Researcher: The chemical problem here is a mixed surface. The target offers a greasy patch built from helices and a loop near its C-terminus, and charged side chains sit right beside it. A binder has to bury nonpolar side chains in the first without leaving the second unsatisfied. The target is a HEPN domain-containing protein from Methanomicrobiales, and the binder is a 72-residue helical minibinder.

Target sequence: MTDYEEIGDRWIKQAVHDLQIAEKNLSIAGFDSAAFYSHQSVEKLLKGLISVSGRSIPRTHDLERLGVLLECPDEILPDLIDLMGDYQTSRYPDMSEVIPCEYYTEAIARDRIRKAQKIFAVLLYPDGSNP

Starting binder sequence: MDKVIDKILKEYAKEIKKHTKGSKEAIKKFIKALKYFAKHQNDPKALINLWEAVPHGMVVKAKKIIAKIRAQ

Predicted structure:
Amino acid sequence: MTDYEEIGDRWIKQAVHDLQIAEKNLSIAGFDSAAFYSHQSVEKLLKGLISVSGRSIPRTHDLERLGVLLECPDEILPDLIDLMGDYQTSRYPDMSEVIPCEYYTEAIARDRIRKAQKIFAVLLYPDGSNP
Amino acid sequence: MDKVIDKILKEYAKEIKKHTKGSKEAIKKFIKALKYFAKHQNDPKALINLWEAVPHGMVVKAKKIIAKIRAQ
Repeated sequence: MTDYEEIGDRWIKQAVHDLQIAEKNLSIAGFDSAAFYSHQSVEKLLKGLISVSGRSIPRTHDLERLGVLLECPDEILPDLIDLMGDYQTSRYPDMSEVIPCEYYTEAIARDRIRKAQKIFAVLLYPDGSNP
Repeated sequence: MDKVIDKILKEYAKEIKKHTKGSKEAIKKFIKALKYFAKHQNDPKALINLWEAVPHGMVVKAKKIIAKIRAQ
């Protein structure tokens, strides 16, 4: 197993964990945390997939750039773009007009988790046509 | 499907033992998640739970295993 493959394996394992944490936060009304972990799970998944393909992990939080680099299917690119804002909005109370715990509703958190789940399904449930 | 899973487990037995470090608990967890996923492929949580159970170091192999199950 190459160094890139081993590094990517670690990132993908953490990505899966982060998605499960997002889902658990939804169940306890931690909607800002659910959105944050939805973003983080997808970022780590994309970075892990880049690494297992034999490439160094880019130093960016830009999900669209990561998705373009991986040549992700067009069907998930809009979901990557929609999740991009949650990196800062869910973490930094002085970066937006509304603090995270007041901005993130249950409906928003469910939407972010649904988008993350779709991205995972597309990228981690291969149909045998994209080796 | 049981025959497909048995073939996969035989094919990957050494990899599974290596990456679980022989842990019976980790092996049982992975086999259980794999069998559950095989029966519930339309459930996104079954896929995620399988990926959670994948032993560290087996991510590339797990993609191949999932592709074999889906091809059925």

How does the starting design sit on that surface?

Modeller: Everything I can tell you, structures and outcomes alike, is computed: binding is predicted from a model's own score for the interface, and nothing has been measured. In the modelled complex, the binder's third and fourth helices and the loop joining them do most of the work. Its L47, I48 and W51 face the target's nonpolar residues, including L19, F120 and L124. Its loop backbone hydrogen-bonds to the target's K13 and D9. On helix 4, V59, V60, I66 and R70 carry the contact on towards the target's Y125, P126 and D127.

Researcher: Start with N49H, on helix 3. N49 makes only a light contact with the target's Q20. Is the edit likely to make the binder stickier toward the target?

Modeller: No, it is predicted to be less sticky, so the starting design stays the current lead. The model doesn't settle on a reliable placement for H49, so there are no new contacts to read. The larger ring may fit poorly there, but a contact this slight explains little.

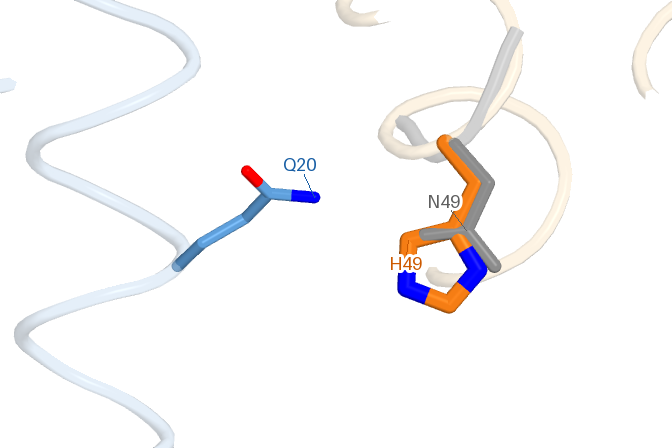
N49H, with the old side chain in gray, the new one in orange and the target's Q20 in blue. Only one of the repeated predictions is pictured each time, with dashes for its possible hydrogen bonds; the discussion ignores those that don't recur across predictions.

Researcher: Now L47V, also on helix 3. L47 lies against the target's A121 and Y125. Would this variant bind better or worse than the current lead?

Modeller: Worse, by prediction, and the lead is unchanged. V47 has no dependable modelled position. Valine is just as nonpolar but smaller, so the likely loss is greasy surface to cover A121 and Y125.

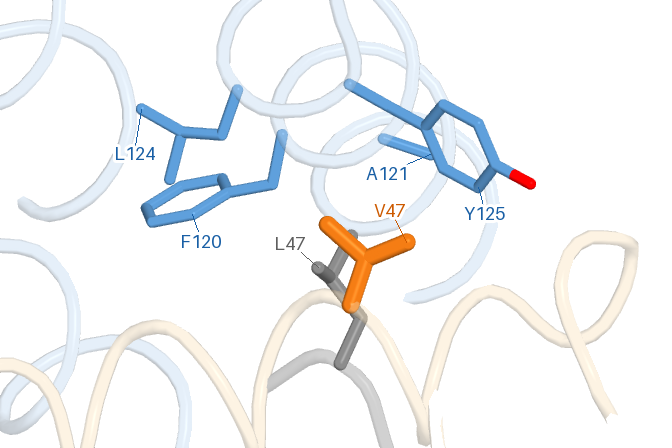
L47V beside the target's F120, A121, L124 and Y125.

Researcher: Q41K moves to the loop before helix 3, where Q41 hydrogen-bonds to the target's Y125. Would you be able to tell me whether it damages the interface?

Modeller: The interface likely holds: the variant is predicted to be about level with the lead, which stays in place. K41 only grazes Y125, without the hydrogen bond. Elsewhere, the binder's I48 loses its contact with the target's Q20, and W51 loses its backbone hydrogen bond to K13. Since the prediction hardly moves, the Q41 hydrogen bond probably contributes little by itself.

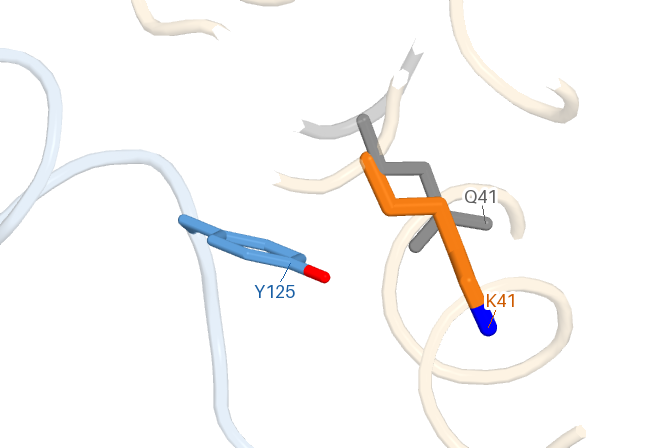
Q41K beside the target's Y125.

Researcher: On helix 4, K63 lightly touches the target's L49, L123 and P126. Is K63D likely to make the binder stickier?

Modeller: No, less sticky is the prediction, and the starting design remains the lead. D63 can't be placed with confidence. The edit trades a long side chain for a short, negatively charged one beside nonpolar residues, which probably leaves less to cover them.

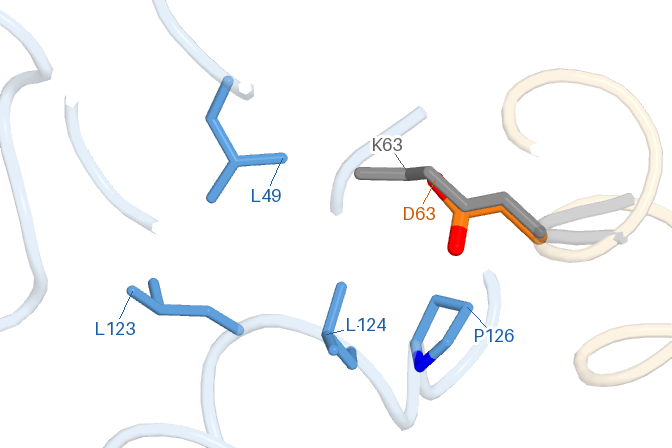
K63D, laid onto the earlier design's pose, beside the target's L49, L123, L124 and P126.

Researcher: G57R is in the loop between helices 3 and 4. G57 has no side chain, but its backbone hydrogen-bonds to the target's D9. Does the variant bind better or worse than the lead?

Modeller: Worse, according to the model, so nothing is carried forward. The pose around R57 is too uncertain to interpret. Arginine's positive charge could in principle suit D9, so the likelier trouble is bulk, placed where the backbone itself makes the contact.

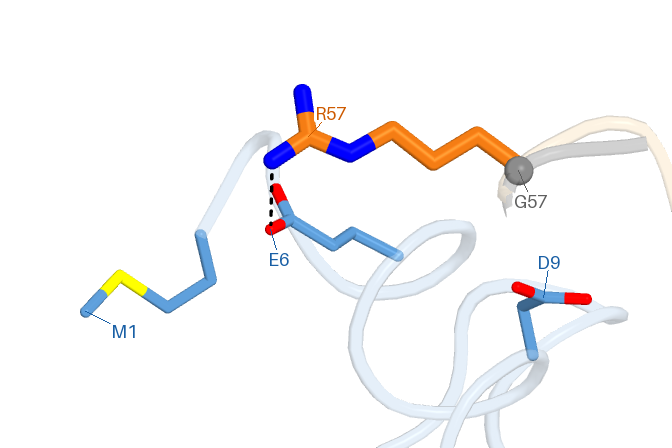
G57R beside the target's M1, E6 and D9.

Researcher: A53M, near the end of helix 3, replaces a small residue that just brushes the target's K13. Does it damage the interface?

Modeller: Yes, binding is expected to suffer, and the lead stands. M53 has no trustworthy placement. Methionine is nonpolar like alanine but much larger, so lack of room is a reasonable guess.

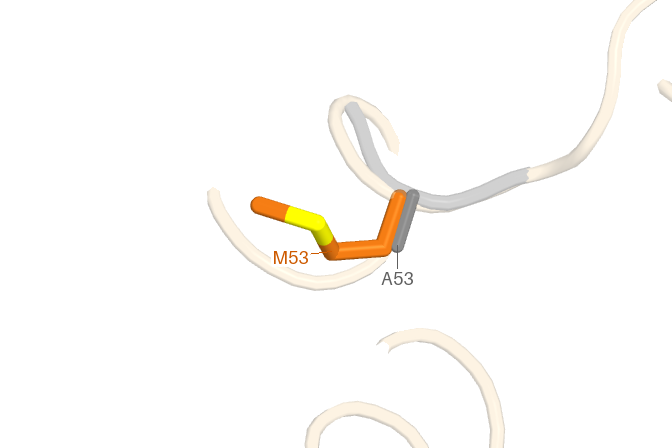
A53M, with no target residue close enough to be drawn.

Researcher: V59G is at the start of helix 4. V59 does two jobs: its backbone hydrogen-bonds to the target's D9, and its side chain rests on D9, I12 and K13. Is the glycine variant likely to be stickier?

Modeller: No, it is predicted to be less sticky, and the lead doesn't change. The model gives no firm position for G59. Glycine has no side chain to lay against I12 and its neighbours, which is probably the main loss.

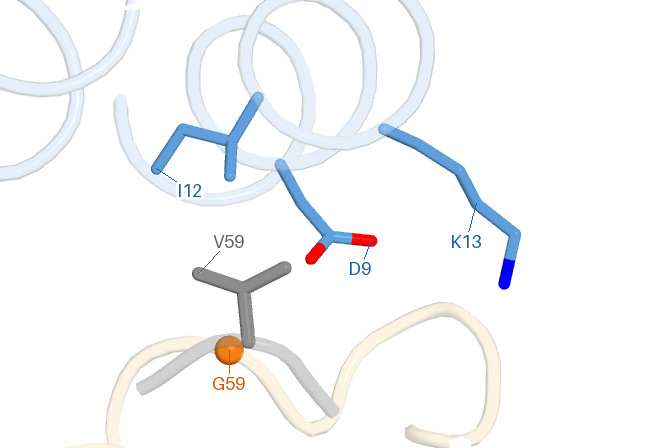
V59G beside the target's D9, I12 and K13.

Researcher: Further along helix 4, A67 lightly touches the target's P126. Would A67G bind better or worse than the current lead?

Modeller: Neither; the two are predicted to be about the same, and the starting design is kept. G67 still touches P126 lightly, though the binder's W51 loses its backbone hydrogen bond to K13. Alanine has only a methyl group to give up, which fits the small effect.

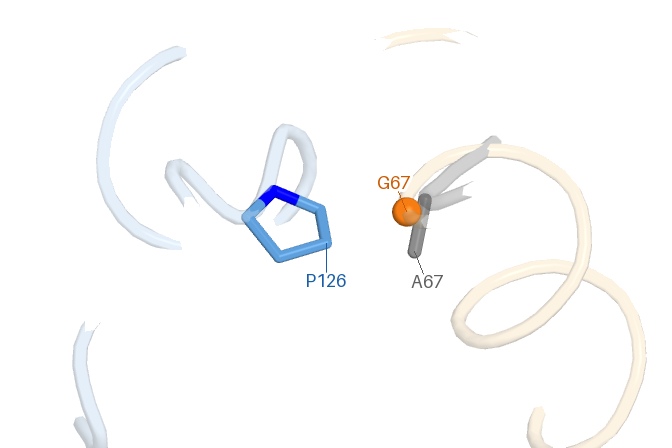
A67G beside the target's P126.

Researcher: I66K is on the same helix. I66 sits against the target's Y125 and P126. Can you tell whether the edit harms the interface?

Modeller: It likely does: predicted binding is worse, and the lead is retained. K66 isn't confidently placed. A charged side chain is a poor replacement for a greasy one against an aromatic ring and a proline, and that is the probable reason.

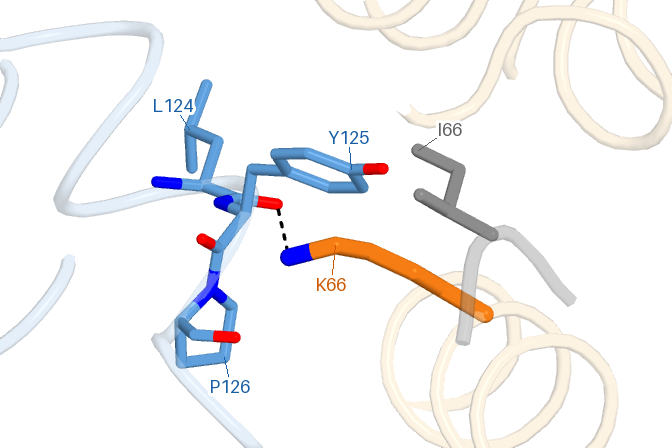
I66K beside the target's L124, Y125 and P126.

Researcher: Back on helix 3, E52 rests on the target's Q20, and its backbone hydrogen-bonds to K13. E52D keeps the negative charge and shortens the side chain. Stickier, or not?

Modeller: Likely much stickier: the variant is predicted to be far better, so E52D becomes the current lead. Yet D52 shows the same listed contacts as E52, the backbone hydrogen bond to K13 and the packing on Q20. The contacts therefore don't explain the gain. The shorter side chain may simply fit better, but that is a guess.

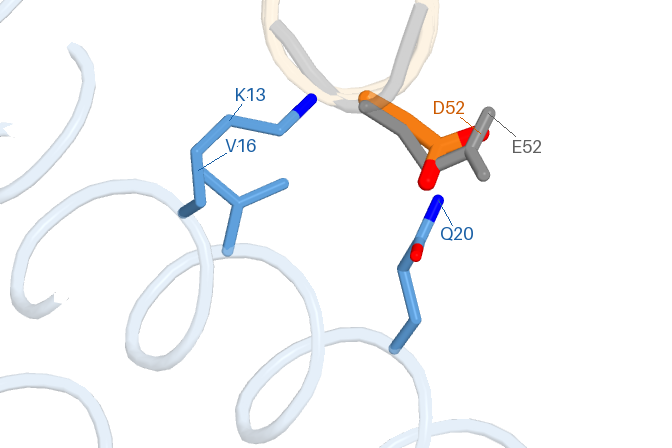
E52D beside the target's K13, V16 and Q20.

Researcher: With D52 in place, take V60F on helix 4. V60 packs on the target's V52. Would the variant bind better or worse than this lead?

Modeller: Far worse, by prediction, and E52D alone remains the lead. F60 gets no reliable pose. Both residues are nonpolar, so the ring's extra size is the likely problem.

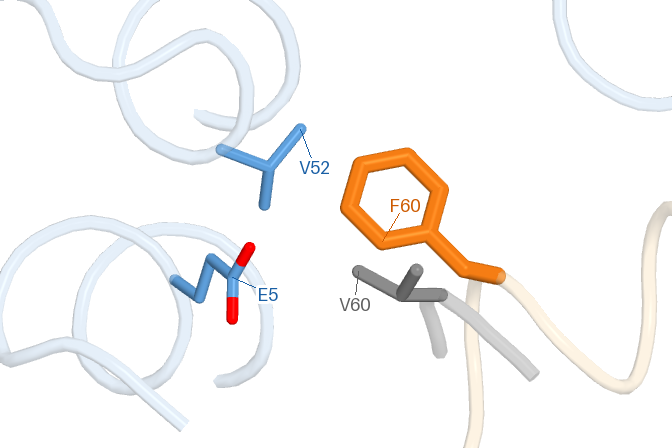
V60F, tried on the E52D lead, beside the target's E5 and V52.

Researcher: Return to position 63 with K63F. The lysine still only lightly touches the target's L49, L123 and P126. Does phenylalanine damage the interface?

Modeller: No, it is predicted to benefit binding. The variant ranks better than the lead, so E52D+K63F is carried forward. F63 now packs on the target's L49, L124 and P126. The binder's W51 also gains contact with I12, and A67 with P126. A large nonpolar ring probably suits this greasy pocket better than a charged chain does.

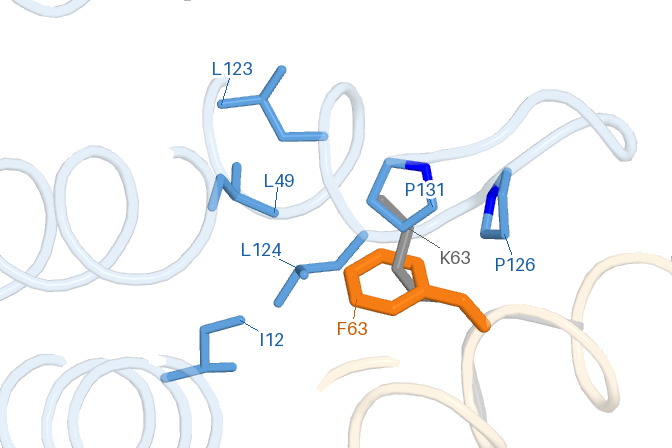
K63F beside the target's I12, L49, L123, L124, P126 and P131.

Researcher: That changes the neighbourhood, so V60F can be asked again. V60 now packs on the target's E5 as well as V52. Is the edit likely to make this new lead stickier?

Modeller: No, much less sticky is the prediction, and E52D+K63F stays the lead. Once more, F60 can't be placed with confidence. The same edit does badly with either residue at 63, which again points to phenylalanine being too large at position 60.

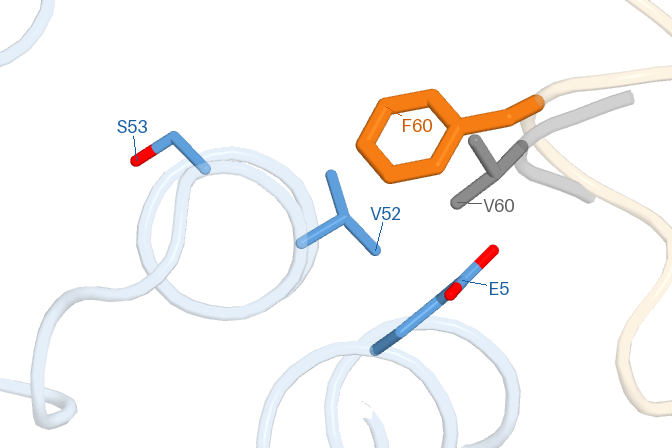
V60F, tried on the E52D+K63F lead, beside the target's E5, V52 and S53.

Researcher: H56G is in the loop ahead of helix 4. In this lead, H56 only lightly touches the target's D9 and K13. Better or worse?

Modeller: Far worse than the lead, the model predicts, so H56 is kept. G56 has no dependable position. Losing the whole side chain is the obvious change, but such light contacts don't account for so large a drop.

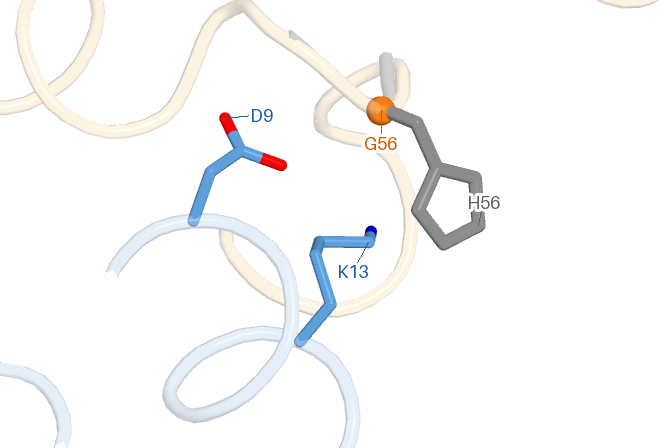
H56G, laid onto the earlier design's pose, beside the target's D9 and K13.

Researcher: D6E is on helix 1, where D6 has no lasting contact with the target. The charge is the same and the side chain a little longer. Does this one damage the interface?

Modeller: Yes, predicted binding suffers badly, and the lead is unchanged. E6 doesn't touch the target either. What goes missing is elsewhere: the binder's W51 no longer packs on I12, nor A67 on P126. The effect must be indirect, and these contacts don't show how it arises.

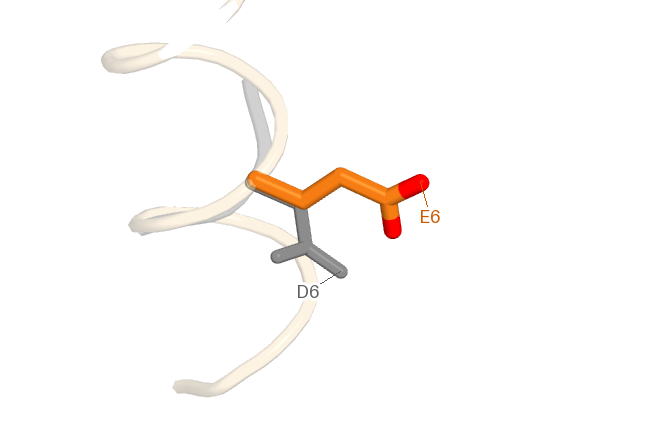
D6E, with no target residue close enough to be drawn.

Researcher: V54L is at the end of helix 3, in the loop. V54's backbone hydrogen-bonds to the target's K13. Would leucine there make the binder stickier?

Modeller: No, it is expected to be far less sticky, so V54 stays. L54 keeps the backbone hydrogen bond to K13, and the binder's H56 even gains one to D9. The only listed loss is A67's packing on P126. The contacts don't explain the size of the fall.

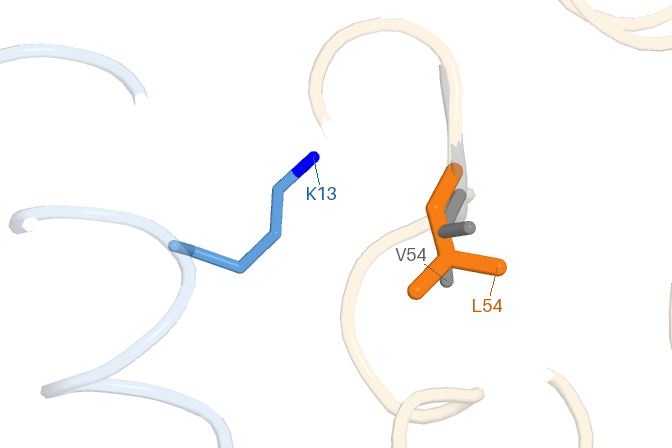
V54L beside the target's K13.

Researcher: F63I tests the new phenylalanine, which packs on the target's L49, L124 and P126. Isoleucine is also nonpolar. How does it compare with the lead?

Modeller: It is predicted to be far worse, and F63 is kept. I63 has no confident placement. Being greasy is evidently not enough for the model here; the size and flat aromatic face of phenylalanine probably matter too.

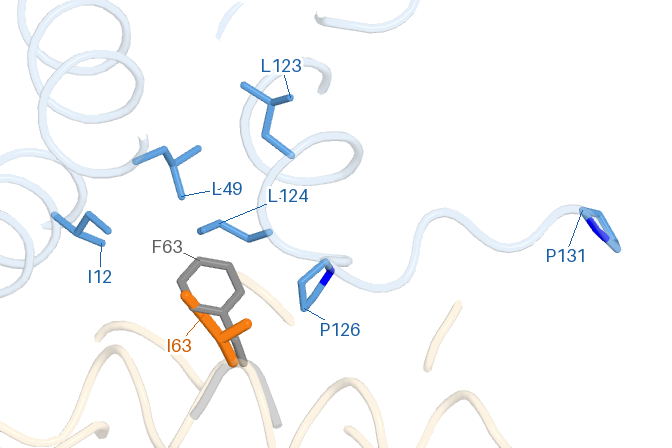
F63I beside the target's I12, L49, L123, L124, P126 and P131.

Researcher: R70E is near the end of helix 4. R70's side chain hydrogen-bonds to the backbone of the target's Y125 and packs on Y125 and D127. Does reversing its charge harm the interface?

Modeller: Yes, binding is predicted to be far worse, and the lead stands. E70 can't be positioned reliably. The likely reason is charge: glutamate puts a negative group near the target's negative D127, where arginine was positive.

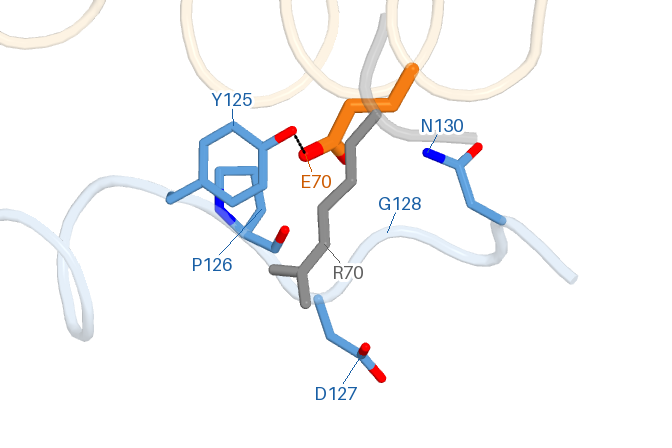
R70E beside the target's Y125, P126, D127, G128 and N130.

Researcher: Which design is best overall, then?

Modeller: E52D+K63F, predicted to be far better than the starting design, with a confidently modelled interface.

Final binder sequence: MDKVIDKILKEYAKEIKKHTKGSKEAIKKFIKALKYFAKHQNDPKALINLWDAVPHGMVVKAFKIIAKIRAQ

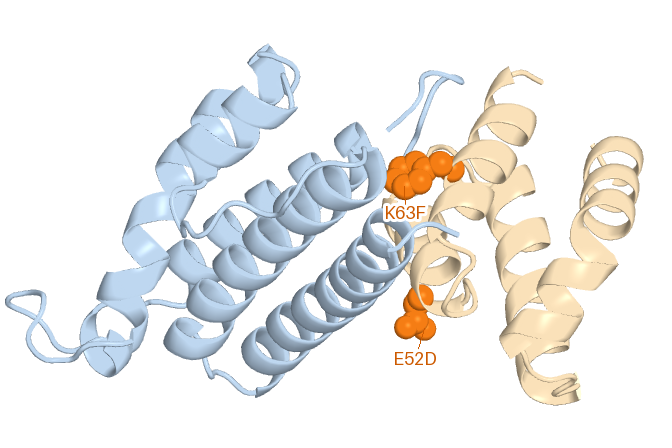
The whole final complex, with the target in pale blue, the binder in pale orange and the side chains that differ from the start, D52 and F63, as orange spheres.

Researcher: So what does this target want from a binder?

Modeller: The predictions favor nonpolar side chains of the right size along helices 3 and 4. Leucine is preferred to valine at 47, and isoleucine to lysine at 66. Position 63 favors phenylalanine over lysine, aspartate and isoleucine, so it seems to want a large aromatic. Position 60 favors valine over phenylalanine, so bigger isn't always better. The binder's I48 and W51 also sit in the greasy patch, but neither is varied, so their importance is read from contacts alone.

At the polar edge, the predictions favor arginine at 70, near D127, and a valine side chain at 59 over none. The loop should stay compact enough for its backbone to reach the target's K13 and D9: arginine at 57 is disfavored, as is methionine at nearby 53. Aspartate is strongly favored over glutamate at 52, for reasons the contacts don't reveal.

Positions 41 and 67 look tolerant of the single edits tried there, both on the starting design. Positions 6, 54 and 56 call for caution: modest-looking edits there are predicted to cost a great deal, without a clear cause. Above all, avoid charge against Y125 and P126 at position 66, a negative side chain at 70, and extra bulk where the fit is already close.